Researcher: A loop lysine on the target, an SCP2 domain-containing protein from Eubacteriales, faces a cluster of aspartates on this antibody Fv.

The target is: MTYAEFFSEIKGKFMEADVSDISEHLAYQFNIVGEAEGIFYVEVKDGAICVEPYEYFDRDAMFTGKAETFMKIAAGKLDPVLAVTLQKLKVEGDIGKALRLKEFIDKKSNSDNES

The starting Fv is: VH: DVQLQESGPSLVKPSQTLSLTCSVTGDSITSHSWSWIRKFPGNRLEYMGYVDDDGDIFYNPSLKSRISITRDTSKNQYYLDLNSVTTEDTATYYCANLDRYYWGQGTLVTVSA VL: DIVLTQSPATLSVTPGNSVSLSCRASQSVYILLHWYQQKSHESPRLLIKYSSELFSGIPSRFRGRGRGTRFRLSINSVETEDFGMYFCQQLTTRPLTFGGGTKLEIK

The two are predicted to dock like this:
Amino acid sequence: MTYAEFFSEIKGKFMEADVSDISEHLAYQFNIVGEAEGIFYVEVKDGAICVEPYEYFDRDAMFTGKAETFMKIAAGKLDPVLAVTLQKLKVEGDIGKALRLKEFIDKKSNSDNES
Amino acid sequence: DVQLQESGPSLVKPSQTLSLTCSVTGDSITSHSWSWIRKFPGNRLEYMGYVDDDGDIFYNPSLKSRISITRDTSKNQYYLDLNSVTTEDTATYYCANLDRYYWGQGTLVTVSA
Amino acid sequence: DIVLTQSPATLSVTPGNSVSLSCRASQSVYILLHWYQQKSHESPRLLIKYSSELFSGIPSRFRGRGRGTRFRLSINSVETEDFGMYFCQQLTTRPLTFGGGTKLEIK
Repeated sequence: MTYAEFFSEIKGKFMEADVSDISEHLAYQFNIVGEAEGIFYVEVKDGAICVEPYEYFDRDAMFTGKAETFMKIAAGKLDPVLAVTLQKLKVEGDIGKALRLKEFIDKKSNSDNES
Repeated sequence: DVQLQESGPSLVKPSQTLSLTCSVTGDSITSHSWSWIRKFPGNRLEYMGYVDDDGDIFYNPSLKSRISITRDTSKNQYYLDLNSVTTEDTATYYCANLDRYYWGQGTLVTVSA
Repeated sequence: DIVLTQSPATLSVTPGNSVSLSCRASQSVYILLHWYQQKSHESPRLLIKYSSELFSGIPSRFRGRGRGTRFRLSINSVETEDFGMYFCQQLTTRPLTFGGGTKLEIK
């Protein structure tokens, strides 16, 4: 799996999230290590979500892990909290805002079909 | 329906290796994380370690190099070996699923001369 | 290691009354704390995920709350089937540690 293929799929999953009721400005950096190495950010601002393959310097939290870990989480096969506990996913920055990300992803309609 | 069952000897002599098997049905051991947990007399629980879906392993540092966790994906089983046991290793041993919170029934292992 | 301190060690209650059990962490675990019940001759059973999320199939008389270092499990109108041991477990840092337990017994 190339970074471009990975990013396209992950962006698609993030863009499914319903963030229309979020008034906060939230920014998250993702660092993909190993195969499909690269970076991207997710920004929630003014009830909209933006996912771009660039660094976000003034981010609230930063996640580091392998592409396969993120794919398992996106597929509903791995709890992201458990992924952190298992040290498959590293979280830096504001842990409360990192947990906030899980919260609005869990609210997306039809997300149950990710399994 | 996921079920876990511990098996192995109920009595082990000091200095020997305690060896247990967890047999899993209803789920593949390559899908989740699988752990060993023990309960001492007096109700203290200790998390011993796990093997995850990738086959990566964590051991509780309190057990240092005495512990080994392995798996056999063709039998859908995973194993605990605890070397050089003493009477302080007397406990009920559980296998458990980290992701879905299923536990085996537990097996009491007594370490005694 | 994160130490979880549960209090009281034993709690005597008449069925129908309500109780509250305490779990304190030696450092912040955010909301990453589970509650388990273990009755005599049974395996531990998950009651509450992530401080306050009731696990599937668990009666609504069980309620969890707390964040950071202080957590509570409440049981409204205790039933005879609720007697047994209760353990908290933290999930922030390996090794995953448990509290020493609270025994809930009939008064």

What surrounds that lysine?

Modeller: It is K88, beside a largely hydrophobic helical surface that includes V81, L82, T85, L86, I95 and L99. Numbering runs sequentially along each chain, not by an antibody scheme. All structures and binding outcomes here are computed, not measured. Each design is compared with its parent, the best one so far.

Researcher: Is heavy-chain D to N at position 99 neutral for binding?

Modeller: No, it is predicted to be detrimental. Both side chains rest against target L82 from CDR-H3, so the contacts don't explain the loss, though the missing charge may matter.

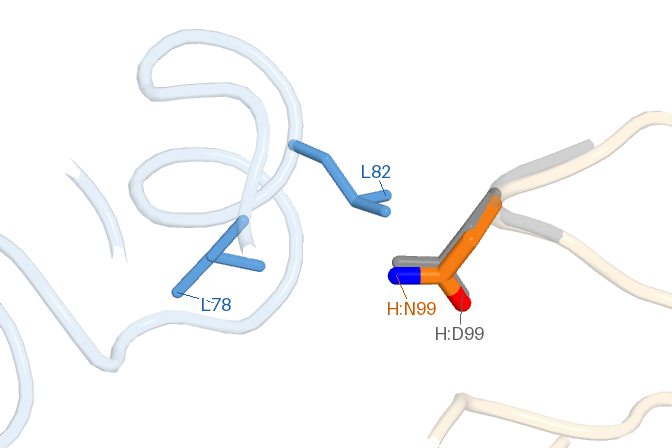
Heavy-chain D to N at position 99 near target L78 and L82, with the old side chain gray, the new one orange and target residues blue. These views use one predicted model apiece and draw its polar contacts as dashes; the text follows the consensus of the predictions, so the two can differ.

Researcher: Does the Fv bind better with heavy-chain L to M at position 98?

Modeller: Yes, better in the prediction, and this becomes the parent. Methionine keeps leucine's contact with target L82, while heavy-chain S33 and D52 now reach target L86. The flexible, unbranched side chain may let the heavy chain settle closer.

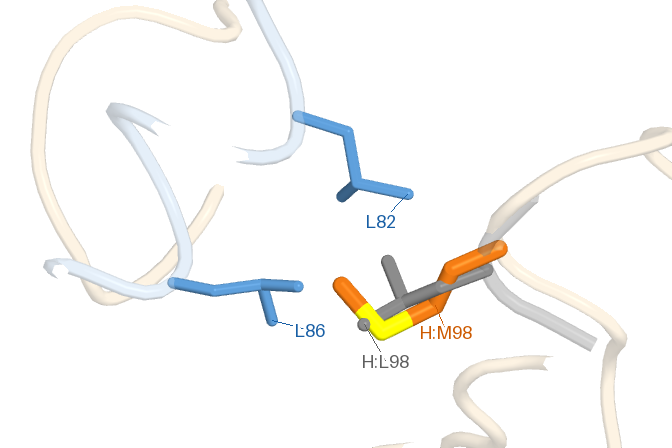
Heavy-chain L to M at position 98, with target L82 and L86.

Researcher: Where does heavy-chain D to T at position 52 stand relative to the parent?

Modeller: Level in predicted binding, so the aspartate stays. This CDR-H2 residue gives up its salt bridge to target K88, but threonine lies against both K88 and L86. Packing may make up for the lost charge.

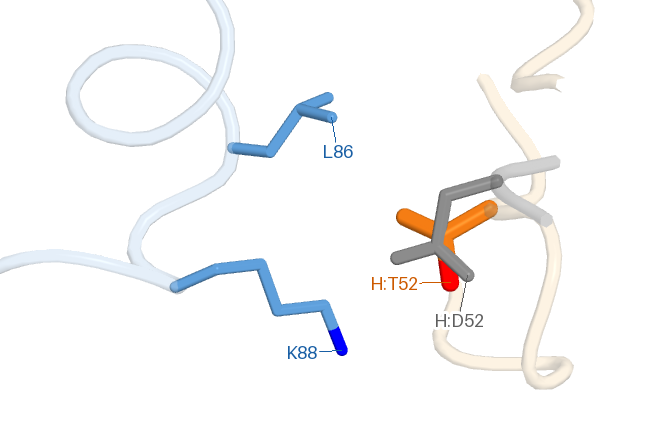
Heavy-chain D to T at position 52, with target L86 and K88.

Researcher: Tell me whether heavy-chain F to Y at position 58, with light-chain L to V at position 33, affects binding.

Modeller: It seems to: predicted binding improves, and both are carried forward. Neither position holds a steady target contact before or after, so the effect is presumably indirect, and neither can take the credit alone. Heavy-chain Y50 gains a hydrogen bond to the target's T85 backbone as light-chain L91 loses one, and light-chain Y30 reaches target L99.

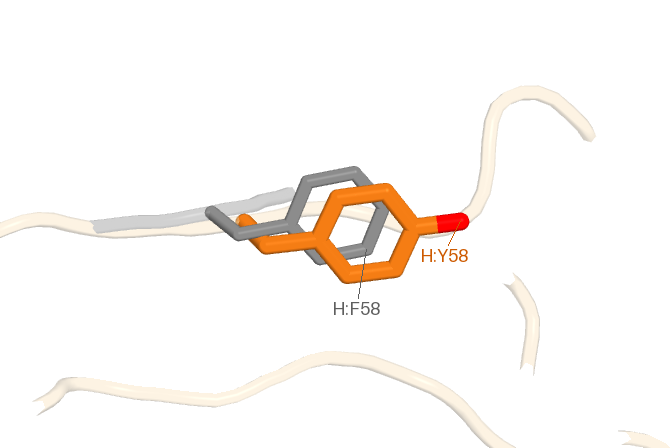
Heavy-chain F to Y at position 58, with no target residue close enough to draw.

Researcher: How does heavy-chain Y to V at position 50 stack up against the parent?

Modeller: Far behind it in the prediction. The CDR-H2 tyrosine bonds to the target's T85 backbone and covers L86. Valine has no hydroxyl and only grazes L86, and heavy-chain M98 comes off target L82. The position seems to need both reach and a hydrogen-bonding tip.

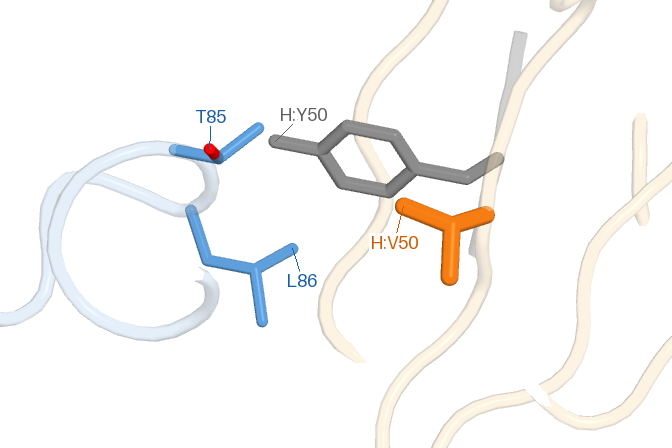
Heavy-chain Y to V at position 50, with target T85 and L86.

Researcher: Is light-chain Y to F at position 30 a neutral change?

Modeller: No, it is modelled as detrimental. Either ring lies on target I95 and L99 from CDR-L1. Across the interface, heavy-chain Y50 loses its bond to target T85, so the missing hydroxyl may affect how the whole Fv sits.

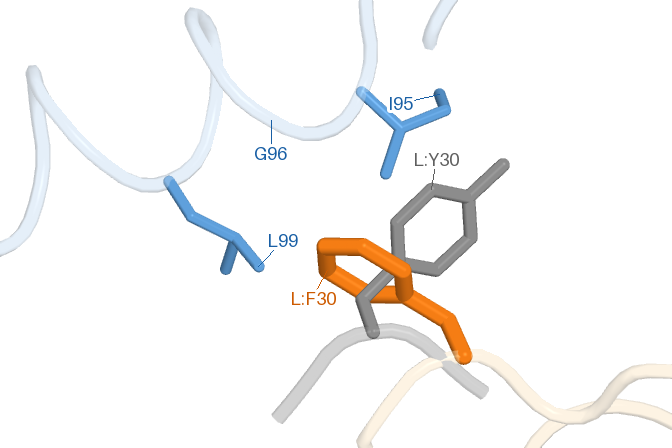
Light-chain Y to F at position 30, with target I95, G96 and L99.

Researcher: Is binding better with light-chain L to V at position 91?

Modeller: No, it is predicted to be about the same, and leucine stays. Both side chains merely brush target V81 and T85 from CDR-L3, so shortening this one probably costs little.

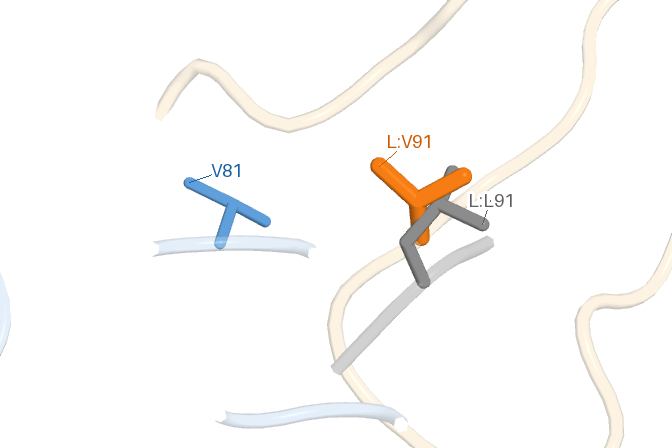
Light-chain L to V at position 91, with target V81.

Researcher: Where does light-chain I to Y at position 31 stand?

Modeller: Ahead in predicted binding, and it becomes the parent. Isoleucine hardly reaches target L99. Tyrosine lies against L99 and E103 and hydrogen-bonds to the L99 backbone, while neighbouring light-chain Y30 gains target G96. A long ring with a polar tip seems to suit this boundary between nonpolar and charged surface.

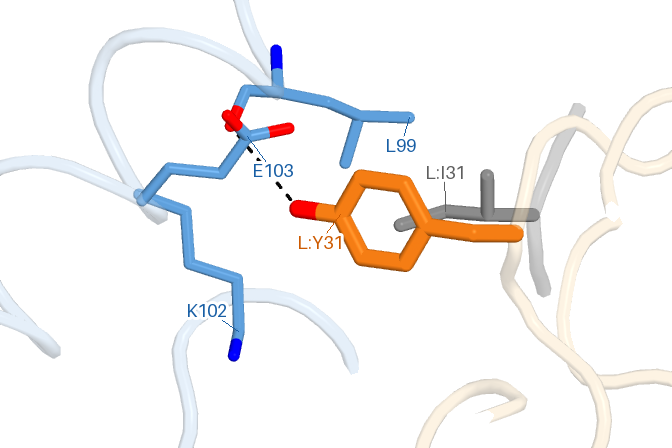
Light-chain I to Y at position 31, with target L99, K102 and E103.

Researcher: Tell me whether light-chain L to F at position 32 affects binding.

Modeller: It seems to: predicted binding weakens greatly. Both residues touch target V81 and L99, but with the ring, heavy-chain Y50 loses its bond to target T85 and the aspartates around target K88 rearrange. The extra bulk probably nudges the Fv out of position.

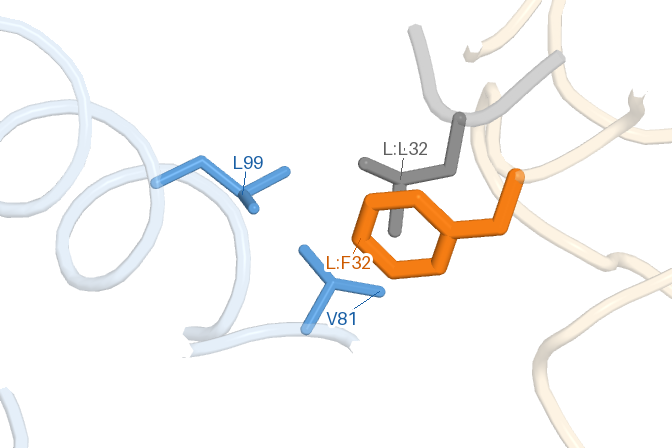
Light-chain L to F at position 32, with target V81 and L99.

Researcher: How does light-chain Y to L at position 30 compare with the parent?

Modeller: It is predicted to fall far behind. Tyrosine spans target I95, G96 and L99, whereas leucine keeps only I95, and light-chain Y31 loses its backbone bond to target L99. Taken with the phenylalanine result, this suggests that both ring and hydroxyl count.

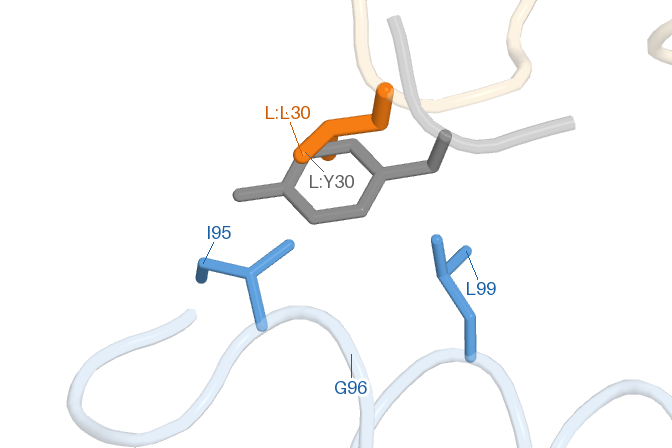
Light-chain Y to L at position 30, with target I95, G96 and L99.

Researcher: Are heavy-chain Y to V at position 50 and M to K at position 98 neutral together?

Modeller: No, the pair is predicted to be detrimental. Valine touches target L82 but gives up tyrosine's hold on T85 and L86. Lysine loses methionine's contact with L82, plausibly because a charge suits that nonpolar spot poorly. Its own share of the loss is unclear, since valine alone was already harmful in an earlier parent.

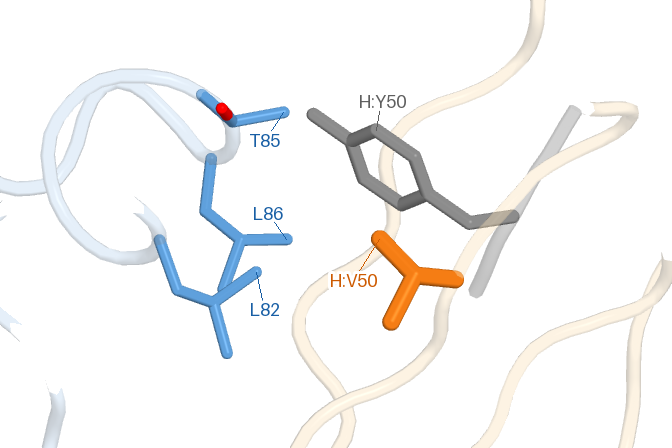
Heavy-chain Y to V at position 50, with target L82, T85 and L86.

Researcher: Does the Fv bind better with light-chain Y to W at position 31 and L to S at position 91?

Modeller: No, worse in the prediction. Tryptophan lies on target I95 and L99, without tyrosine's backbone bond or its contact with E103. Where leucine made only slight contact, the serine residue bonds through its backbone to target T85, but heavy-chain Y50 loses its own bond there. Either substitution could be responsible.

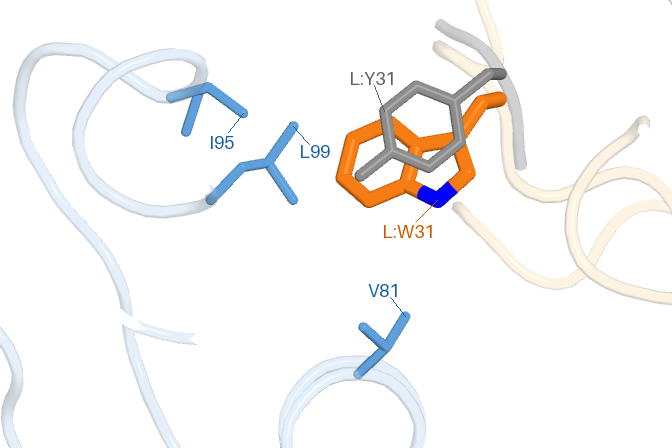
Light-chain Y to W at position 31, with target V81, I95 and L99 and the old binder laid onto the new pose.

Researcher: Where does heavy-chain Y to R at position 50, with light-chain Y to M at position 50, stand?

Modeller: Far behind in predicted binding. The Fv has no reliable placement, so the new contacts can't be described. In the parent, the heavy-chain tyrosine holds target T85 and L86, and the light-chain one, in CDR-L2, bonds to target D79 and lies against V81 and K102. Losing both rings probably removes too much support, though their shares can't be separated.

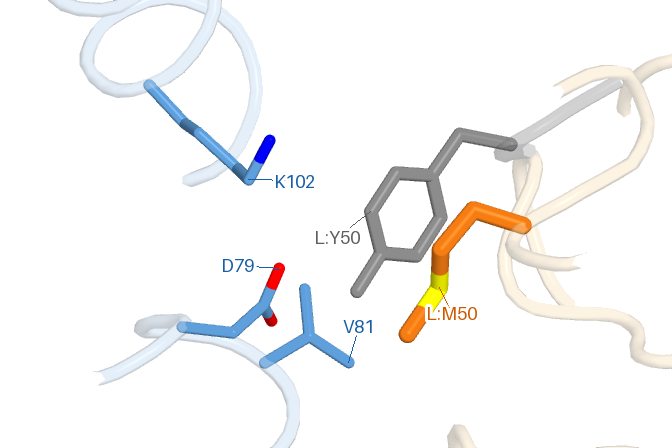
Light-chain Y to M at position 50, with target D79, V81 and K102.

Researcher: Tell me whether heavy-chain D to S at position 52, with light-chain L to F at position 91, affects binding.

Modeller: It seems to: modelled binding weakens sharply. Serine loses the salt bridge to target K88 and, unlike threonine, most of the packing too. Phenylalanine presses on target V81 and L82, where leucine made little contact, and light-chain L96 leaves target T85. Lost packing, crowding or both could explain it.

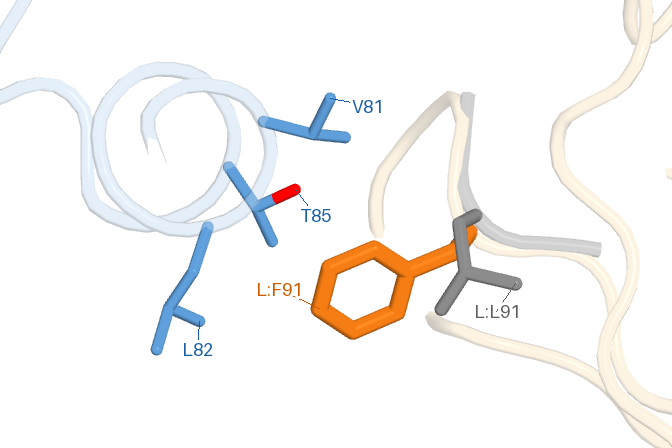
Light-chain L to F at position 91, with target V81, L82 and T85.

Researcher: How does heavy-chain S to W at position 33 stack up?

Modeller: Behind the parent in the prediction. The CDR-H1 serine touches only target L86, while tryptophan also reaches L78, L82 and K88. However, heavy-chain D52 loses its packing on L86 and K88, and the heavy-chain Y50 bond moves from the target's T85 backbone to that of L86. The large ring seems to gain contact at its neighbours' expense.

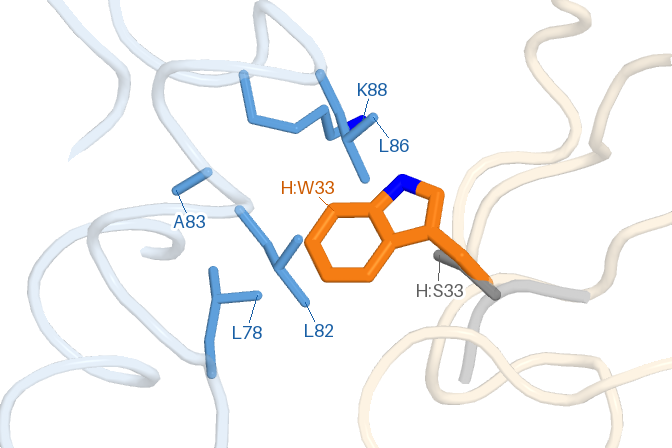
Heavy-chain S to W at position 33, with target L78, L82, L86 and K88.

Researcher: Is light-chain R to K at position 94 neutral?

Modeller: Yes, it is predicted to be neutral, so arginine stays. Lysine keeps this CDR-L3 position's packing on target T85 and its bond to that backbone. It drops the contact with target Q87, which appears dispensable.

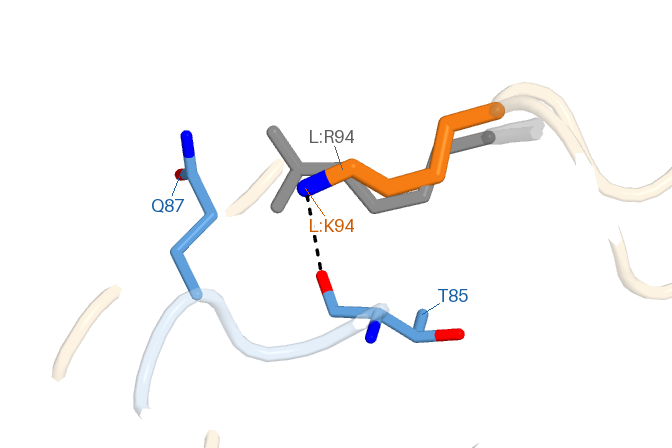
Light-chain R to K at position 94, with target T85 and Q87.

Researcher: Which design is best overall?

Modeller: The one carrying heavy-chain M98 and Y58 with light-chain Y31 and V33. It is predicted to bind far better than the start, with a confidently modelled interface.

Its sequence is: VH: DVQLQESGPSLVKPSQTLSLTCSVTGDSITSHSWSWIRKFPGNRLEYMGYVDDDGDIYYNPSLKSRISITRDTSKNQYYLDLNSVTTEDTATYYCANMDRYYWGQGTLVTVSA VL: DIVLTQSPATLSVTPGNSVSLSCRASQSVYYLVHWYQQKSHESPRLLIKYSSELFSGIPSRFRGRGRGTRFRLSINSVETEDFGMYFCQQLTTRPLTFGGGTKLEIK

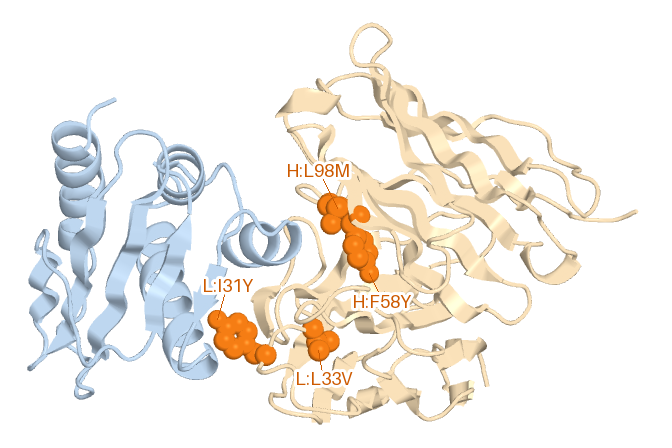
The final complex, with the target pale blue, the binder pale orange and side chains that differ from the start as orange spheres.

Researcher: What does this target want from a binder?

Modeller: The predictions favor tyrosines that combine packing with a polar tip: heavy-chain Y50 on target T85 and L86, and light-chain Y30 and Y31 along target I95 to E103. Light-chain Y50 plays a similar part at target D79, though it is never changed alone. Over target L82, they favor heavy-chain methionine at 98 and aspartate at 99. Heavy-chain aspartates at 52 to 54 meet target K88 and K72, although threonine serves at 52. Light-chain 91 accepts leucine or valine, and 94 arginine or lysine.

They disfavor trimming the tyrosines at heavy-chain 50 and light-chain 30, and putting large rings at light-chain 32 or heavy-chain 33, where added bulk appears to disturb the contacts around it.